# Design review: a minibinder for a Fido domain-containing protein

The starting design was a helical minibinder of 76 residues, with two helices resting against a Fido domain-containing protein from Rhodobacterales. Nothing was measured in a laboratory: structures and outcomes alike were computed.

Target sequence: MPRFEPLSELKDTRFLNREDVDFFHEEILNPGQILGYKCLPDLLGAIGRPVNALYYDPDCDLVKVAAYYWHGISTSHGYIDGNKRTGFVSATNFLLMNGISFEAPDHAVGRMIEKLFENNTAEGDHFDLDVLENILRRHCHWS

Starting binder: DDIYNEFKRIFFRAQIIFLTSDFSSDKALKKLFKKLQKAFQEFLKSPKNDKKLVEKLTRLFEEFENLYQKRLKKRQ

A model of the two together, with the target as the first chain:
């Protein structure tokens, strides 16, 4: 099983900016959903947290950073619609940009993600960061 | 860099299509996506404005979109 190096030992980590995340939001909206911000400061906080991991989580690796993107964006009130899907796409695109593939080899991974969101569709339900991290670790490989 | 941002967006769109579509198990579409991913990683490591690599990425993206559109039409 490949090991992931701590973020502090990597030299050229490519982080997402707000424009990248806005692009994901625009691309993943379903018909009838509303494009745009609900609370821009929440979104900016969610996007900033993974970058801050360099300073506050010394054992953090790229998969943990991706989990921060997924969790932070999904649980924020940053966009009017599509926060959870934007979070997932942000995490996987962050990893891919840094040379780590997220494999969805069959409908099994797609069903897992749909089931996770279905089980968390009630208001007040929250994604657990450790759960999201574990999903990413099971399905990510160096490209 | 405008060229870097252009190809980043192209690559992101291809990944979003592949991950969110019912075609994730399609062998041909998966093969094209892996070629795109490899070409993009080469682009990240190469000197800026490598004309041949830019042309390769553009062609591979067009092939991916064309195949994806064919798959969408078959479902109708």
């Amino acid at each position: 099983m490949p090991r992931f190096e701590p973020l502090s030992e990597l030299k050229d980590t490519r982080f997402l900016n707000r424009e990248d995340v806005d692009f994901f939001h625009e691309e993943i909206l379903n018909p009838g959903q509303i494009l745009g911000y609900k609370c821009l400061p929440d979104l900016l906080g969610a996007i900033g947290r993974p970058v801050n991991a360099l300073y506050y989580d010394p054992d953090c690796d790229l998969v943990k950073v991706a989990a921060y993107y997924w969790h932070g964006i999904s649980t924020s009130h940053g966009y009017i619609d599509g926060n959870k899907r934007t979070g997932f796409v942000s995490a996987t695109n962050f990893l891919l940009m840094n040379g780590i593939s997220f494999e969805a080899p069959d409908h099994a991974v797609g069903r897992m993600i749909e089931k996770l969101f279905e089980n968390n569709t009630a208001e007040g339900d929250h994604f657990d960061l450790d759960v999201l991290e574990n999903i990413l670790r099971r399905h990510c490989h160096w490209s | 860099d405008d060229i870097y941002n252009e190809f980043k967006r192209i690559f992101f769109r291809a990944q979003i299509i592949f991950l969110t579509s019912d075609f994730s198990s399609d062998k041909a579409l998966k093969k094209l996506f892996k070629k795109l991913q490899k070409a993009f990683q080469e682009f990240l490591k190469s000197p800026k404005n490598d004309k041949k690599l830019v042309e390769k990425l553009t062609r591979l993206f067009e092939e991916f979109e064309n195949l994806y559109q064919k798959r969408l039409k078959k479902r109708q």

Helix 1 supplied most contacts, setting binder F12 and I16 against a largely hydrophobic patch around target F24. Beside them, binder K8 and R13 formed salt bridges with target D20 and E27. Helix 2 ran past target L96, S101 and E103. All mutations below were in the binder.

## Variant 1

F to Y at position 12 came with Q to K at position 41. F12 had nestled among target D20, F23, F24, N93 and M97, while Q41 hydrogen-bonded to target L96's backbone. The prediction was a probable wash, so the starting design stayed. Y12 kept the same neighbours, suggesting room for a hydroxyl, and K41 bonded to target S143's backbone instead.

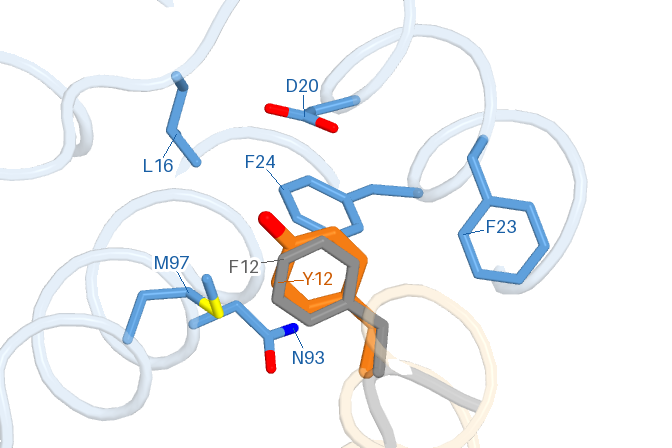
F (gray) to Y (orange) at position 12, with target L16, D20, F23, F24, N93 and M97 in blue. These views use one predicted model apiece and draw its polar contacts as dashes; only those that persist from model to model count as bonds in the text.

## Variant 2

Q to M at position 15 accompanied T to S at position 20. Q15 had hydrogen-bonded to target N93 and the T92 backbone; T20 had no stable partner. The pair was predicted to weaken binding. S20 reached target F117, but M15 touched T92 and N93 without hydrogen bonds, a plausible cause.

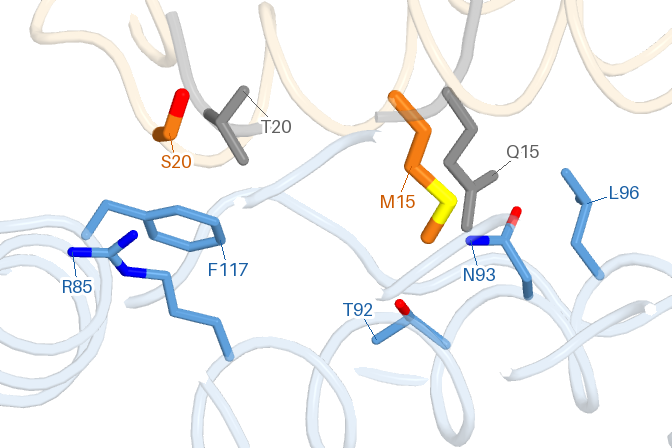
Q to M at position 15 and T to S at position 20, with target T92, N93, L96 and F117.

## Variant 3

F to T at position 33 joined Q to E at position 37. F33 had grazed target L96, while Q37 touched it and hydrogen-bonded to target S101 and S143. With both applied, predicted binding was reduced. E37 kept those contacts and T33 had no lasting ones, so either added charge or lost bulk may have mattered.

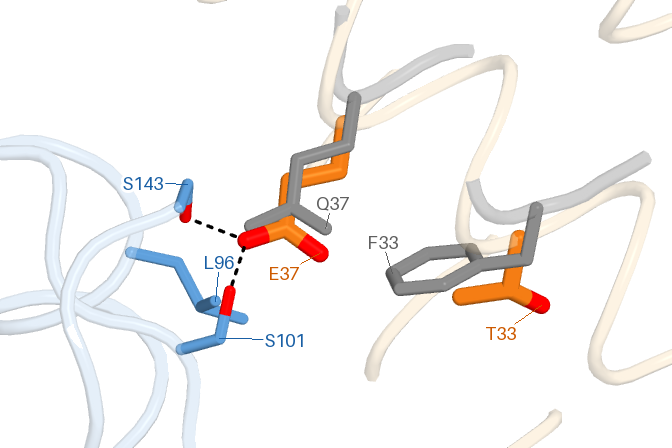
F to T at position 33 and Q to E at position 37, with target L96, S101 and S143.

## Variant 4

Q to Y at position 15 replaced the amide bonded to target T92 and N93. The interface was expected to become weaker. Y15 lay against both and bonded to target F102's backbone, which apparently did not compensate for the original hydrogen bonds.

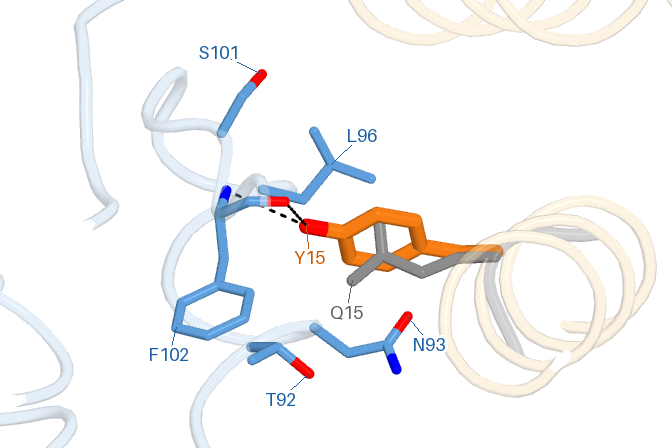
Q to Y at position 15, with target T92, N93, L96 and F102.

## Variant 5

V replaced the ring lying against target F23, F24 and M97 in the mutation F to V at position 12. The computed result was a probable impairment. The binder shifted, and V12 touched only target F24 and V89, probably being too small to span the patch.

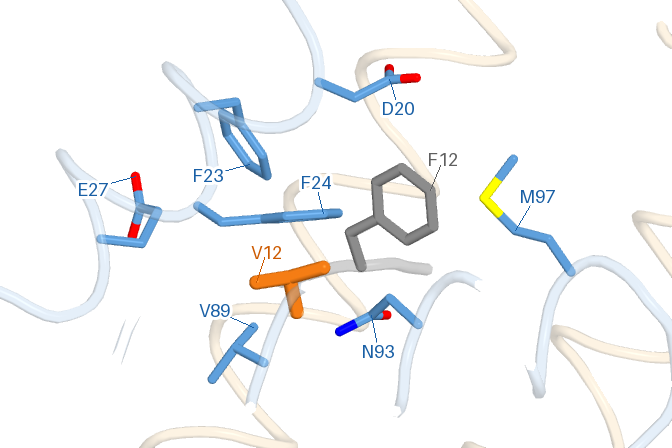
F to V at position 12, with target F23, F24, V89 and M97.

## Variant 6

F to R at position 12 and Q to Y at position 15 changed the partners of target F24 and T92, respectively. Together they were predicted to weaken binding greatly. No reliable binding arrangement emerged; a charge in the hydrophobic patch may have compounded the cost of Y15.

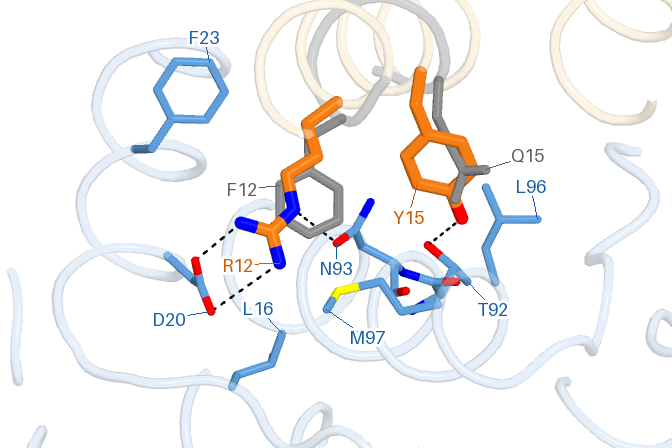
F to R at position 12 and Q to Y at position 15, with target D20, F23, T92 and N93.

## Variant 7

K to N at position 8 and K to M at position 30 replaced lysines paired with target D20 and E103. With both applied, predicted binding was sharply reduced. The binder could not be placed with confidence, perhaps for want of one or both salt bridges.

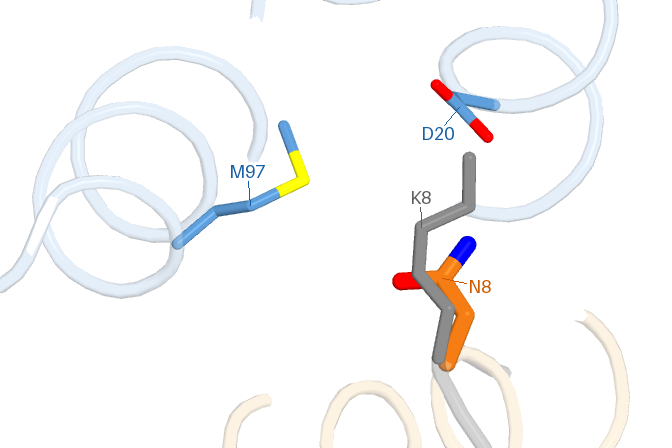
K to N at position 8, laid onto the earlier design's pose, with target D20 and M97.

## Variant 8

F to L at position 12 exchanged the ring beside target F23 and F24 for a branched chain. The modelled interface became weaker. The binder moved, bringing L12 against target E27 and V89. As with valine, hydrophobicity seemed insufficient without a broad, flat ring.

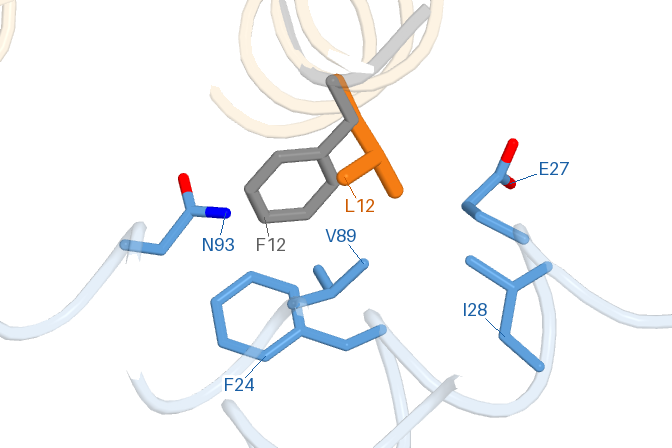
F to L at position 12, the old binder laid onto the new pose, with target F24, E27 and V89.

## Variant 9

Q to Y at position 15 came with I to H at position 16. Q15 had bonded to target T92 and N93, and I16 had touched target F24, E27 and V89. A large impairment was predicted. Placement was uncertain; polar histidine may have suited this patch poorly, adding to the Y15 penalty.

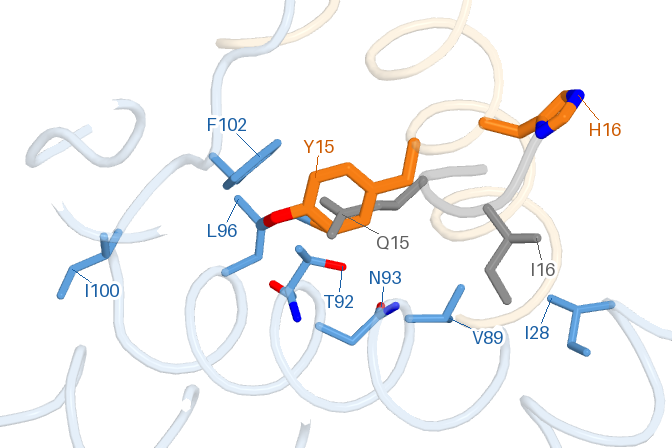
Q to Y at position 15 and I to H at position 16, with target I28, V89, T92 and N93.

## Variant 10

F to Y at position 12 accompanied Q to K at position 37. F12 had occupied the target's F24 patch, and Q37 had bonded to target S101 and S143. The pair was predicted to strengthen binding and became the best design so far. Y12 preserved the packing, while K37 kept the S101 bond and added a salt bridge to target E103. That bridge may have helped, though neither mutation was tested alone.

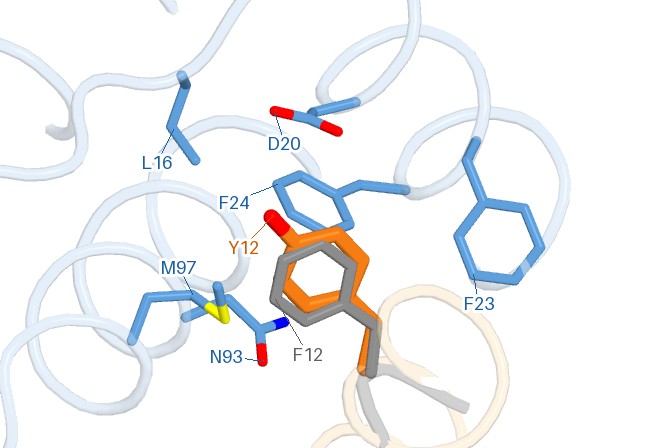
F to Y at position 12, with target D20, F23, F24, N93 and M97.

## Variant 11

R to K at position 9 and L to F at position 44 altered residues touching target F23 and R14, respectively. Predicted binding was reduced relative to variant 10. Both contacts survived and F44 also reached target M97, but binder T20 lost target F117. The bulkier ring may have disturbed the fit.

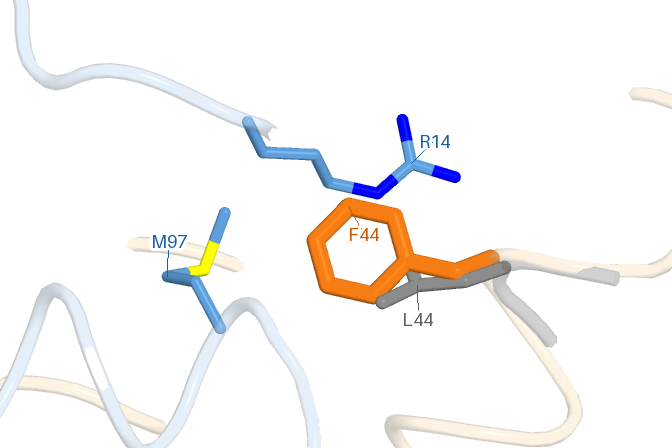
L to F at position 44, with target R14 and M97.

## Variant 12

Y to D at position 12 and F to N at position 40 replaced two rings touching target M97. The interface was expected to become much weaker. No dependable pose was found, plausibly because hydrophobic packing was lost and D12 would face the like-charged target D20.

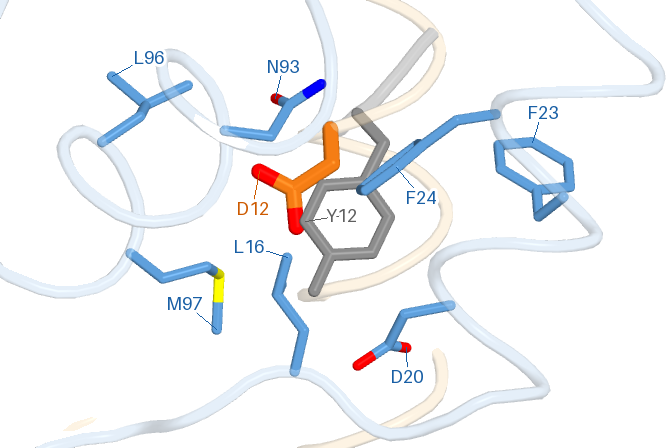
Y to D at position 12, laid onto the earlier design's pose, with target D20, F23, F24 and M97.

## Variant 13

K to L at position 8 joined Q to R at position 41. K8 had paired with target D20 and touched M97; Q41 had bonded to target L96's backbone. The prediction was a large impairment. L8 retained only target M97, and R41 touched target S143. As in variant 7, the missing D20 salt bridge was a likely contributor.

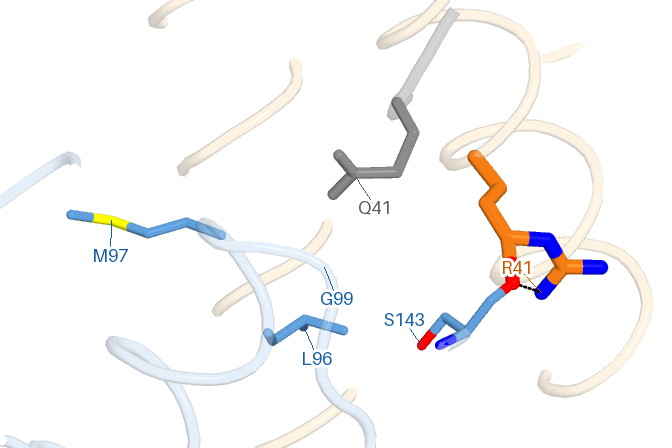
Q to R at position 41, with target L96, M97, G99 and S143.

## Variant 14

I to S at position 10 changed a residue with no persistent target contact. It was predicted to strengthen binding and was carried forward. S10 had no partner either. Binder F33 settled against target L96 and binder K37 lost its salt bridge, but these changes did not clearly explain the gain.

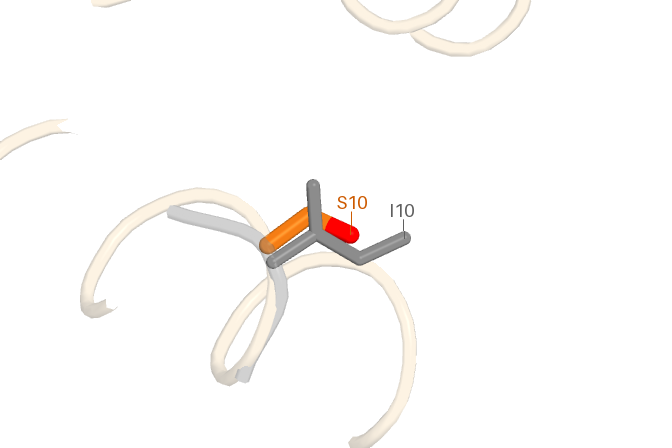
I to S at position 10, with no target residue close enough to draw.

## Variant 15

F to Y at position 11 came with Q to D at position 41. F11 had leaned on target L96, and Q41 had bonded to its backbone. With both applied, predicted binding was enhanced, making this the best design so far. Y11 spanned target L96 and M97, D41 had no stable partner, and binder Q15 regained hydrogen bonds to target T92 and N93 that had lapsed along the way. Helix 1 may have seated better, though the credit could not be divided.

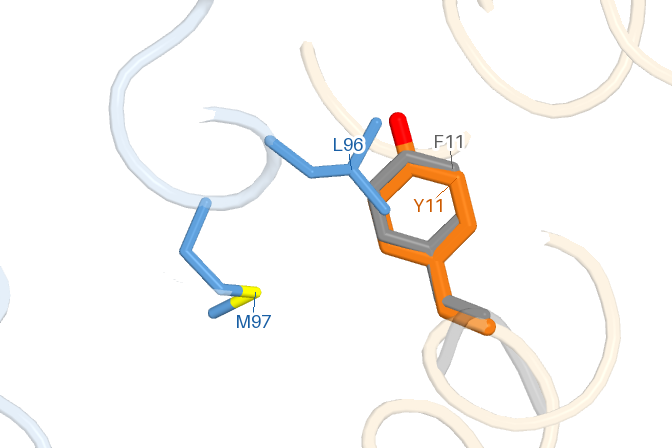
F to Y at position 11, with target L96 and M97.

## Variant 16

S to N at position 10 accompanied Q to N at position 15. S10 had lacked a partner, while Q15 bonded to target T92 and N93. The modelled interface was neither clearly stronger nor weaker, so variant 15 stayed. N10 remained free and N15 bonded to both target residues, suggesting that a shorter amide could serve.

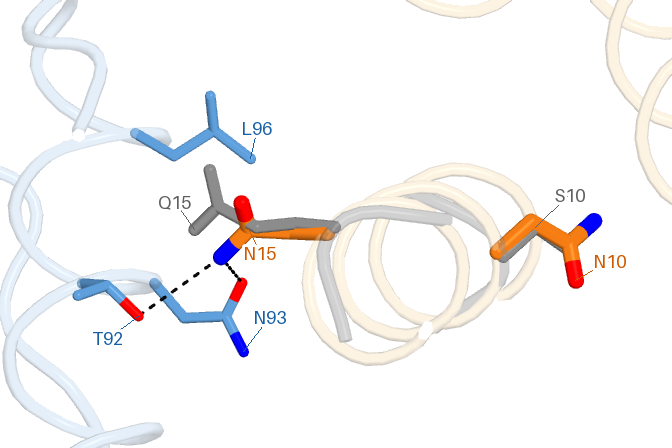
Q to N at position 15 and S to N at position 10, with target T92, N93 and L96.

## Variant 17

R to K at position 9 changed a side chain resting on target F23. The prediction was a probable wash, and it was not kept. K9 made the same contact, pointing to F44 as the likelier problem in variant 11.

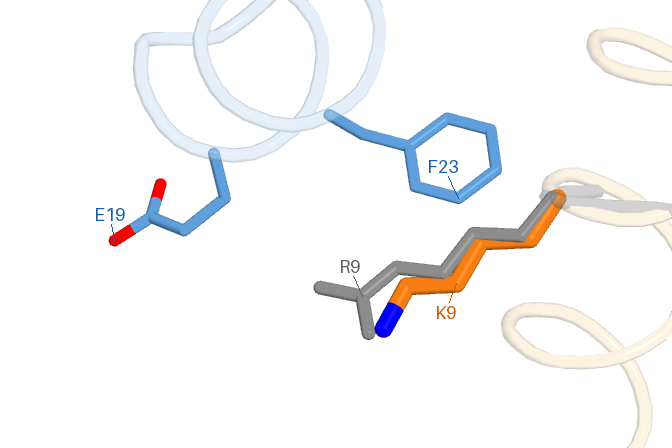
R to K at position 9, with target E19 and F23.

## Variant 18

E to K at position 55 reversed a helix 3 charge with no regular target partner. It was predicted to leave binding essentially unchanged and was set aside. K55 also stayed out of the interface, which probably explained the result.

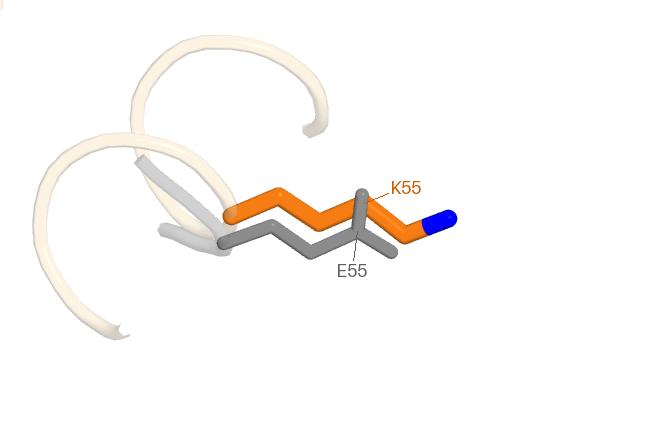
E to K at position 55, with no target residue close enough to draw.

## Variant 19

Q to M at position 15, now alone, replaced the amide bonded to target T92 and N93. Predicted binding was greatly reduced. M15 touched target T92, N93 and L96 without hydrogen bonds, and binder Y12 lost a bond to target D20. Packing apparently could not replace the amide's polar contacts.

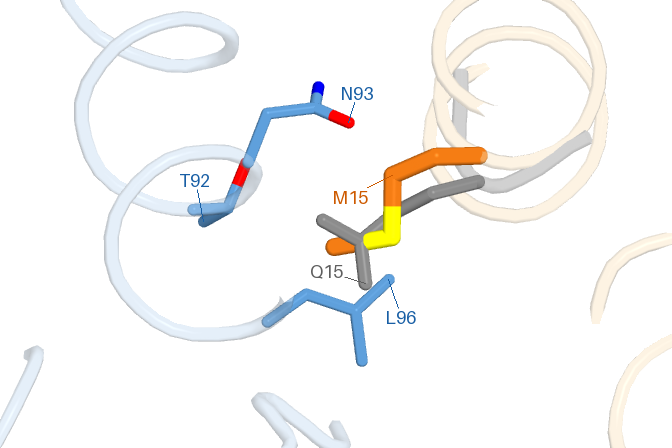
Q to M at position 15, with target T92, N93 and L96.

## The final design and what the target wants

Variant 15 was best overall, with far better predicted binding than the start. It carried Y12 and K37 from variant 10, S10 from variant 14, and its own Y11 and D41.

Final binder: DDIYNEFKRSYYRAQIIFLTSDFSSDKALKKLFKKLKKAFDEFLKSPKNDKKLVEKLTRLFEEFENLYQKRLKKRQ

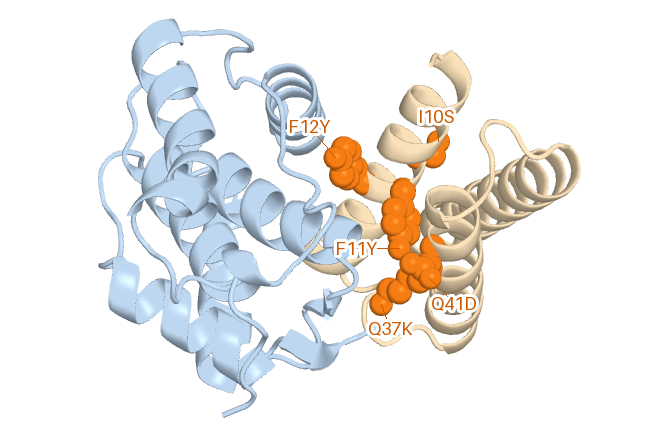
The final complex, target pale blue and binder pale orange, with side chains that differ from the start as orange spheres.

The predictions favored an interface carried by helix 1, with an aromatic ring, F or Y, at binder position 12 against target F23, F24 and M97, and an amide, Q or N, at position 15 bonding to target T92 and N93. Paired mutations gave less direct support to binder K8 opposite target D20, hydrophobic I16 against target V89, and Y11 over target L96 and M97. On helix 2, the best design set F40 against target M97 and K37 near target E103, with that salt bridge present in the final model. Away from the contacts, serine was favored over isoleucine at position 10.

The predictions argued against smaller aliphatic residues at position 12 and against methionine or tyrosine at position 15. Charge at position 12, histidine at position 16 and loss of K8 also looked best avoided, although each was seen only alongside a second mutation.